# Side-chain substitutions in a minibinder against ribosomal protein S14

The starting design is a 66-residue minibinder that lays its third strand alongside residues of its target, 30S ribosomal protein S14 from *Bifidobacterium callimiconis*. All structures and binding outcomes here come from computation, not measurement.

Target sequence: MTWEKSNEEYQNTVSTFPFTLRNGDSFPNNMSDDGGKSTLYAEGWGQDQAYFYWECSTERYILDNHQTDSAGTQEALNDLRKMTETNWYKTYIEDPDNNFVNDVITPAGLGDVSMLQEFYQSDCIWYRKINNIN

Starting sequence: SAENLTDEDIKKLKEKAKEEYPDEIEEAKKNGIRELTLYVEGDDGEEYEVLAQIIGNYHLQVKIKA

Folding the sequences together gives this model.
């Protein structure tokens, strides 16, 4: 699909998004336009942009607050677990063994956020750019 | 031409990219590399420039350069 169709997919996903952003964050009005006019996007690209932006907001909250807000951290981790149960995750993410839950979420619930930190560093470059975070 | 590709054609190019470049994709995941340029032959016999975006350890998505 074109960028315009992929951006419509993004906007539709945002308009019905099942989880709350954190940190006072808001979704960008449009997905990133980094591909040029003749680039074609795979189906699900716009959904990915919405879900990963939300994931980054949620991961940032956990990384910043897990030592001082145990209840808020557990609520955020529960939302990440619910993300793995969405039709989006089942359709586009290749994680049949629930390795994100087992290797990232469960350890973070016990205070080991090392894998969550790695995912935040690798996956959240656009999120950080929009929010002016290094 | 990339302008004539259907959503199903792009899905096939994604699967061919994963099949043909598994070591490059795995190395990119290990090194935190977010984007790869891969060259994949479509069912039409034409070569396409596939920009593979790697998100976490579990997700690869593609866009096709015209």
């Amino acid at each position: 699909m074109t960028w315009e169709k992929s951006n419509e997919e993004y906007q539709n996903t945002v308009s019905t998004f099942p989880f709350t952003l954190r940190n006072g964050d808001s979704f960008p009005n449009n997905m990133s336009d980094d591909g040029g006019k003749s680039t074609l996007y795979a189906e699900g690209w716009g959904q990915d942009q919405a879900y990963f932006y939300w994931e980054c907001s949620t991961e940032r909250y956990i990384l910043d607050n897990h030592q001082t807000d145990s209840a808020g951290t557990q609520e955020a981790l529960n939302d990440l677990r619910k993300m793995t149960e969405t039709n989006w995750y089942k359709t586009y993410i290749e994680d049949p063994d629930n390795n994100f839950v087992n290797d990232v979420i469960t350890p973070a619930g016990l205070g080991d956020v090392s894998m969550l930190q790695e995912f935040y560093q690798s996956d959240c470059i656009w999120y950080r750019k929009i929010n002016n975070i290094n | 031409s990339a302008e004539n590709l259907t959503d199903e054609d792009i899905k096939k190019l994604k699967e061919k990219a994963k099949e043909e470049y598994p070591d490059e994709i795995e190395e990119a995941k290990k090194n935190g590399i977010r984007e790869l340029t891969l060259y994949v032959e479509g069912d039409d016999g034409e070569e396409y420039e596939v920009l593979a975006q790697i998100i976490g350890n579990y997700h690869l998505q593609v866009k096709i350069k015209a």

Binder V62 and I64 form backbone hydrogen bonds with target A42 and L40, and binder Y58 does so with target E94. The binder's first helix, second strand and loops supply flanking contacts. Each mutant is built on, and compared with, the working design, the best so far. Mutations always name binder residues.

## 1. I10W

Binder I10, in the first helix, rests against target L40 and A42. Tryptophan here is predicted to destabilize the complex severely. It adds contact with target Y41, and binder A66 gains a backbone bond to target S38, but binder D7 and Q61 lose target M1 and A42, respectively. The ring may be too bulky.

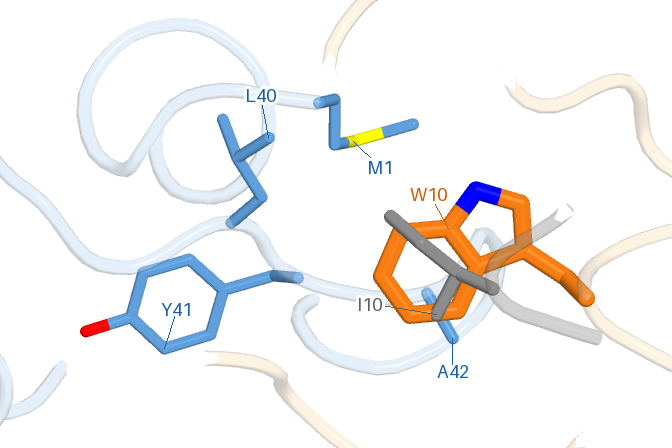
I10W near target M1, L40, Y41 and A42, with the old side chain gray, the new one orange and target residues blue. Only one of the repeated predictions is pictured each time, with dashes for its possible hydrogen bonds; the text follows the consensus of the predictions, so the two can differ.

## 2. I64W

Binder I64 pairs with target L40 through its backbone. Predicted affinity is much lower with tryptophan. The pairing survives and the ring meets target L40 and Y41, while binder Q61 and A66 lose contacts, suggesting that its bulk disturbs the strand.

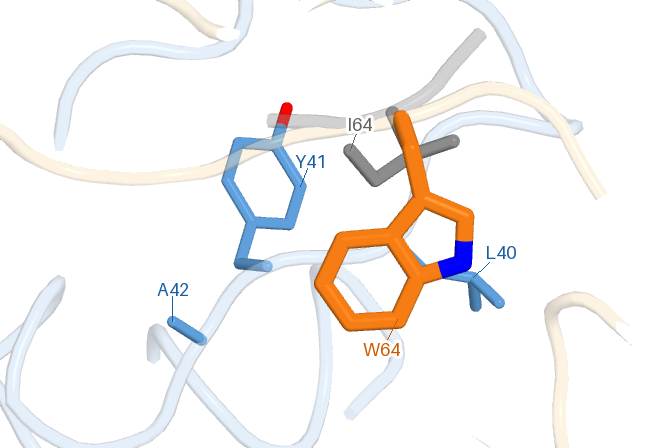
I64W beside target L40, Y41 and A42.

## 3. L51D

Binder L51, in the second strand, has no persistent contact with the target. The prediction is essentially unchanged by the mutation. Aspartate also stays clear of the target, which probably explains the tolerance, although binder Q61 loses target A42.

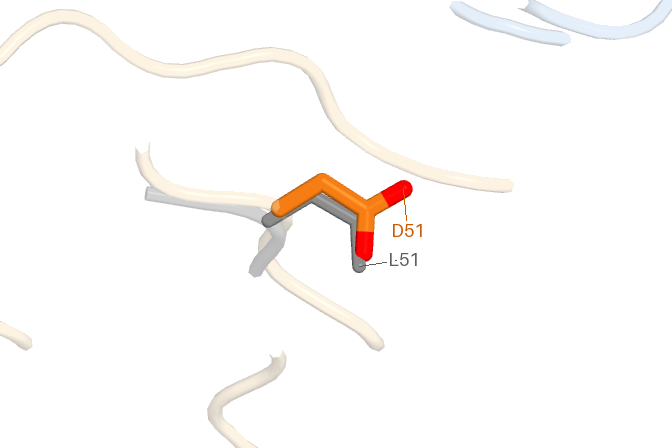
L51D, with no target residue near enough to draw.

## 4. A66S

The binder's terminal A66 touches target S38. Serine comes out about level in the prediction. Its added hydrogen bond to that residue's backbone may merely replace one to water.

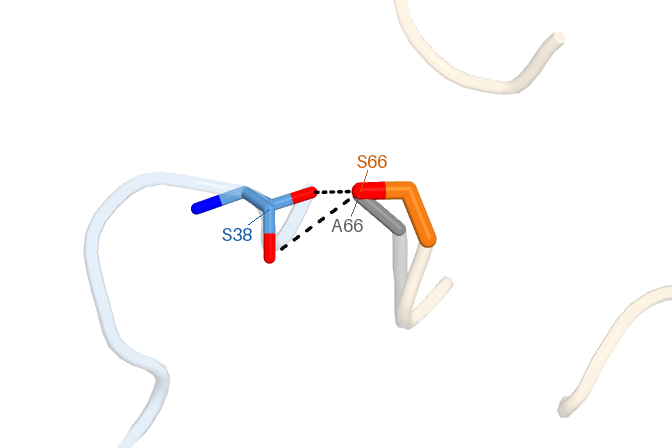
A66S beside target S38.

## 5. E3L+I10L+I64M

Binder E3 grazes target L40, I10 contacts target L40 and A42, and I64 pairs with target L40. This mutant is less likely to bind, by the model. Binder L3 reaches target S38 and M64 keeps the pairing, but L10 and Q61 both lose target A42. Looser packing there is a plausible cause.

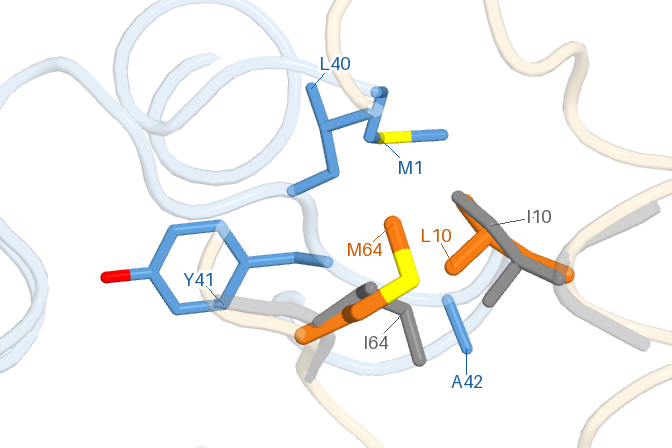
I10L and I64M near target M1, L40, Y41 and A42.

## 6. Q53Y+Y58N+I64N

Binder Q53 lies against target W45, and I64 pairs with target L40. Besides its backbone bond, binder Y58 contacts target D95, N99, F100 and F119. The combination is computed to be highly unfavorable. The model cannot place the binder reliably, so the cause is uncertain, though both asparagines remove nonpolar surface.

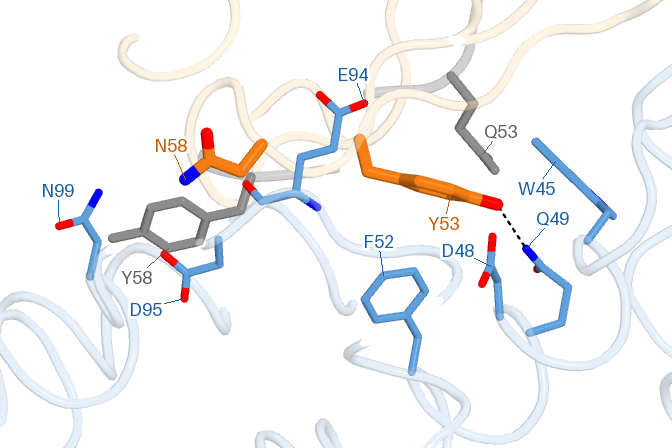
Y58N and Q53Y with target W45, D48, F52, E94, D95 and N99.

## 7. K18F+Q61L+K65H

Binder K18 forms a salt bridge with target E94, and K65 brushes target T39. Binder Q61 touches target A42 and W45 and hydrogen-bonds to target D48. The mutant comes out behind in the prediction. The binder shifts, and although its H65 bonds to target T39, neither nonpolar replacement can maintain the polar link to target E94 or D48, which probably outweighs that gain.

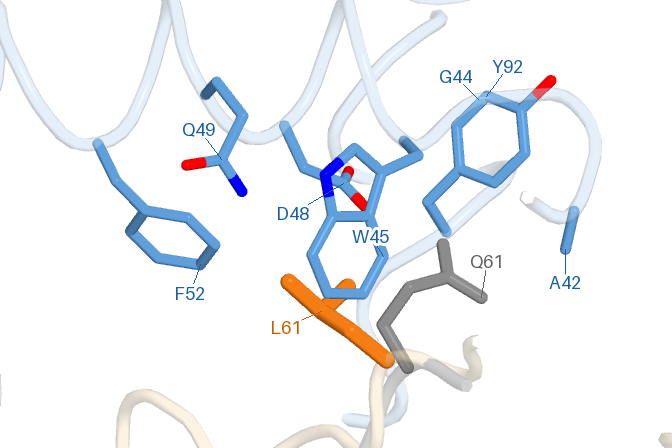
Q61L among target A42, W45, D48, F52 and Y92.

## 8. G32L+L51T+A66V

Binder G32, in a loop, and L51 make no lasting target contacts, while A66 touches target S38. Together the mutations are predicted to stabilize the complex, and all three enter the working design.

Binder L32 now reaches target F119 and S122. Binder V66 adds contact with target L40 and a backbone bond to target S38, and Q61 bonds to the backbone of target E43. Binder T51 remains out of contact. Extra nonpolar packing at opposite ends of the interface may explain the gain, but no mutation is tested alone.

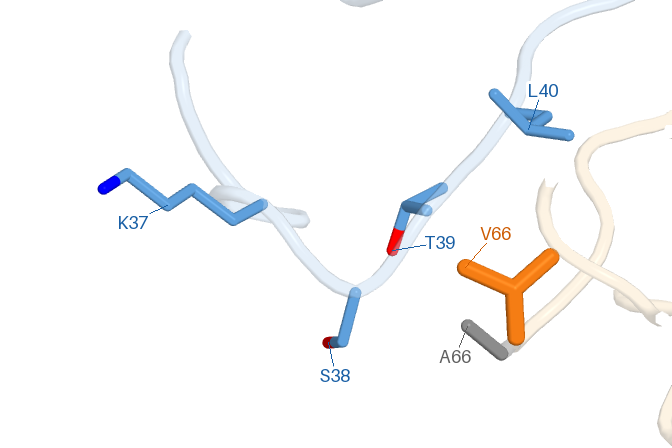
A66V beside target K37, S38, T39 and L40.

## 9. I10A

In the new working design, binder I10 contacts target Y41 and A42. Predicted affinity falls sharply with alanine, which no longer holds any target contact. Taken with I10W, this suggests a site that needs filling but has limited room.

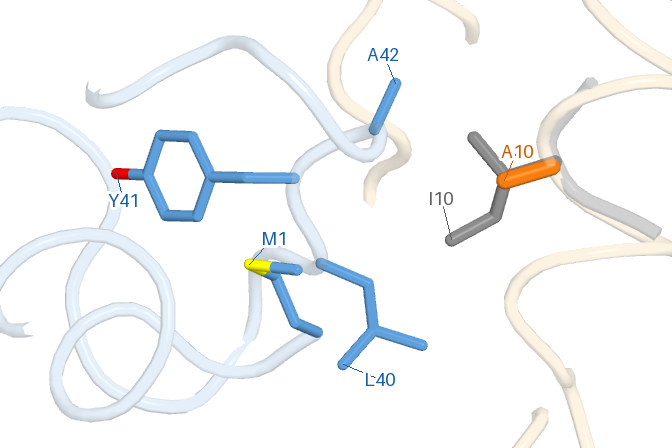
I10A near target M1, L40, Y41 and A42.

## 10. H59I+K63L+I64V

Binder H59 hydrogen-bonds to target D48 and the backbone of target Y92, and touches target F52 and I93. Binder K63 lies across target T39, Y41 and W45 and forms a salt bridge with target D34, while I64 pairs with target L40. By the model, the mutant is far less likely to bind. Binder V64 keeps the pairing, but I59 only skims target Y92, and L63 retains its packing without the salt bridge. The lost polar links are likely contributors.

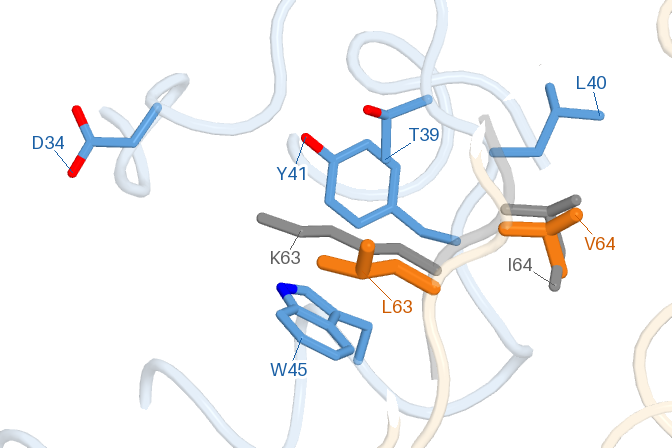
K63L and I64V with target D34, T39, L40, Y41 and W45.

## 11. D7E+I10L+K18R

Binder D7 bonds to the backbone of target M1 and sits near the similarly charged target E43. Binder I10 contacts target Y41 and A42, and K18 bridges to target E94. These conservative mutations are computed to be strongly unfavorable. Binder R18 keeps the bridge and E7 adds a bond to target E43, still close to its charge. Binder L10 trades target Y41 for L40, and Q61 loses target A42 and E43. These changes do not readily explain so large a drop.

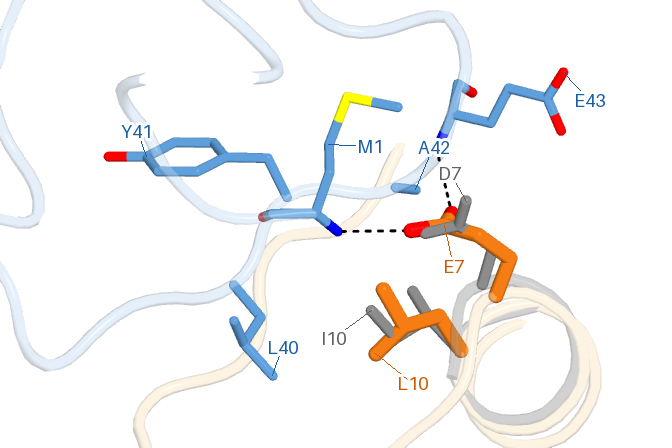
I10L and D7E near target M1, L40, Y41, A42 and E43.

## 12. I64V

Binder I64 contributes its backbone pairing with target L40. Valine leaves predicted affinity about the same. The pairing persists, although binder L5 loses target L40. A smaller β-branched residue apparently suffices, which points to H59I, K63L or both as the problem in mutant 10.

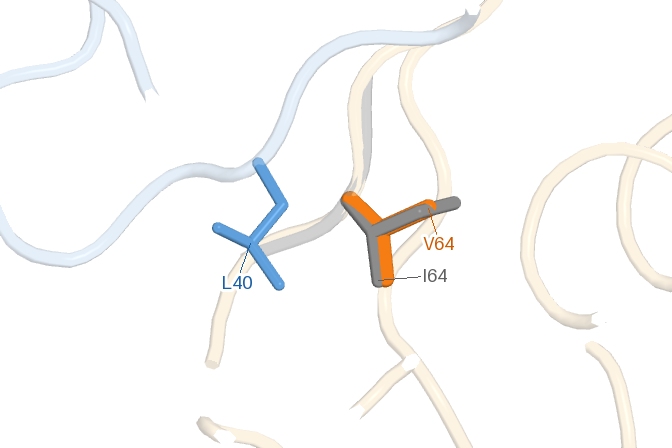
I64V beside target L40.

## 13. E3T+Q61I+K63L

Binder E3 lightly contacts target L40. Binder Q61 hydrogen-bonds to target D48 and the backbone of target E43, and K63 bridges to target D34. The mutant falls far behind in the prediction. Binder T3 makes no lasting contact, while I61 and L63 still touch target W45 but lose those polar links. Packing alone seems insufficient beside these acidic residues.

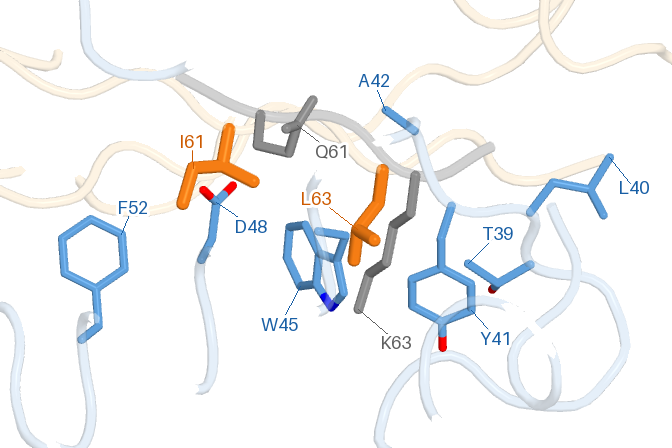
K63L and Q61I with target T39, Y41, A42, W45 and D48.

## 14. L32I+G56R+V66S

Binder L32 contacts target F119 and S122, the backbone of G56 bonds to target D123, and V66 lies against target S38 and L40. The mutations are predicted to destabilize the complex greatly. No reliable binding geometry emerges. Arginine may not fit a loop position held by glycine, but the three effects cannot be separated.

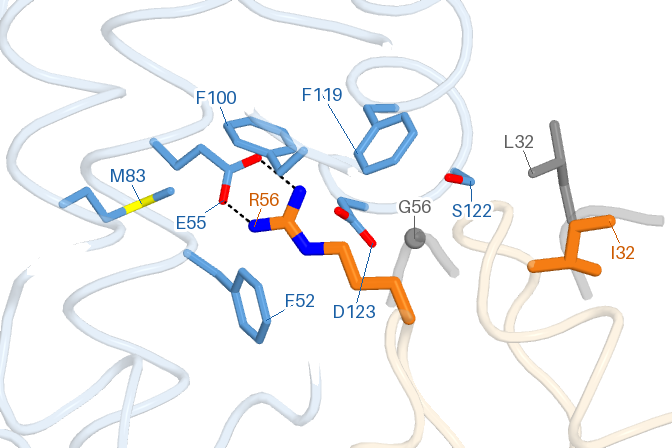
G56R and L32I near target F52, F100, F119, S122 and D123.

## 15. L5F+L32I+I55M

Binder L5 touches target L40, L32 touches target F119 and S122, and I55 touches target F52 and D123. Predicted affinity is lower for this mutant. Binder F5 and M55 keep the same partners, whereas I32 loses target F119, perhaps because isoleucine branches too near the backbone to reach it.

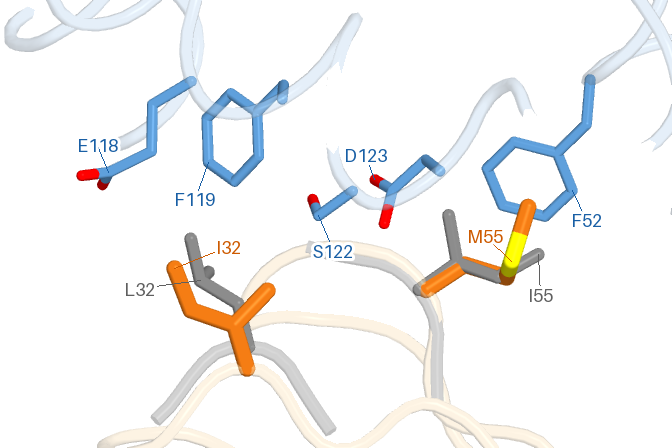
I55M and L32I near target F52, E118, F119, S122 and D123.

## 16. I10L+K18M+Q61S

Binder I10 contacts target Y41 and A42, K18 bridges to target E94, and Q61 spans target A42, E43, W45 and D48. The model makes this mutant much less likely to bind. Binder L10 again exchanges target Y41 for L40, and M18 forfeits the salt bridge. Binder S61 keeps target W45 and the D48 bond but loses target A42 and E43. Several losses probably accumulate.

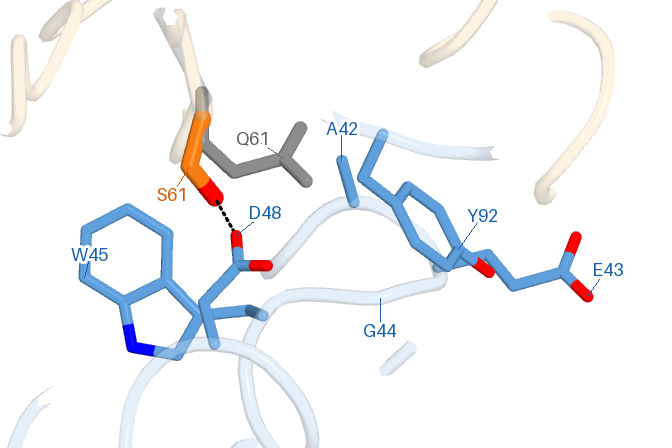
Q61S with target A42, E43, W45, D48 and Y92.

## 17. I55K

Binder I55, in the second strand, rests against target F52 and D123. Lysine comes out ahead in the prediction and is kept. It preserves both contacts and adds a hydrogen bond to the backbone of target D123. Its hydrocarbon stem probably replaces isoleucine's packing while its positive tip suits the acidic surroundings.

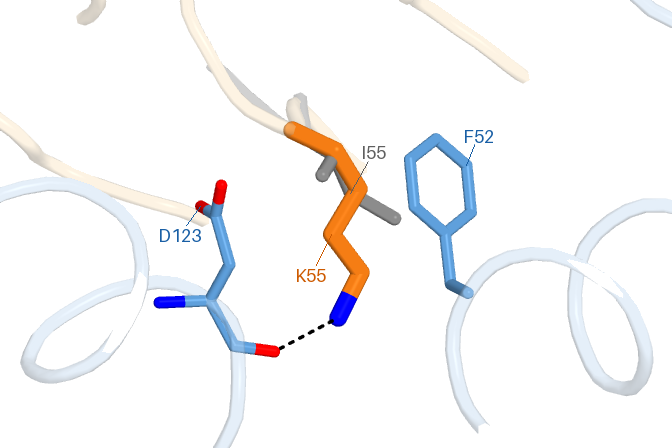
I55K beside target F52 and D123.

## The final design and what the target favors

The best design carries G32L+L51T+I55K+A66V, and its predicted affinity is much higher than that of the starting design, with a confidently modelled interface.

Final sequence: SAENLTDEDIKKLKEKAKEEYPDEIEEAKKNLIRELTLYVEGDDGEEYEVTAQIKGNYHLQVKIKV

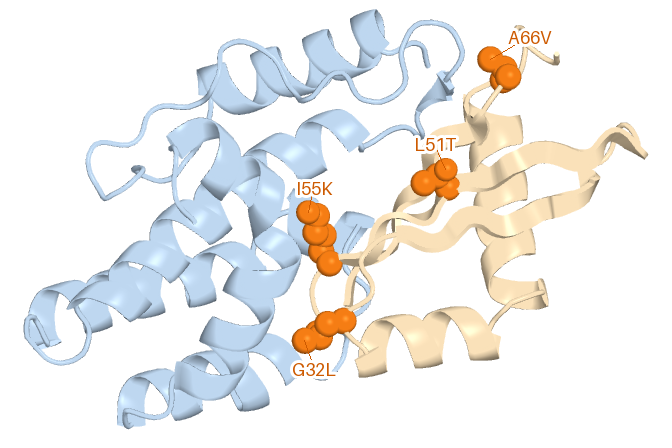
The final complex, with the target pale blue, the binder pale orange and side chains that differ from the start as orange spheres.

The predictions favor a binder strand whose positions 62, 64 and 66 pair with the backbone of target A42, L40 and S38, with binder Y58 bonded to target E94 and lying against target F100. The clearest side-chain preferences, from single mutations, are isoleucine at binder position 10, isoleucine or valine at 64, and lysine at 55.

Evidence from combined mutations is less direct. It favors polar partners for the target's acidic residues: binder H59 and Q61 for target D48, binder K63 for target D34, and binder K18 for target E94. It also supports binder L32 against target F119, binder V66 against target L40, and keeping binder G56. Binder position 51 appears permissive.

The predictions disfavor tryptophan at binder positions 10 and 64, alanine at 10, and combinations that replace the polar partners with nonpolar side chains.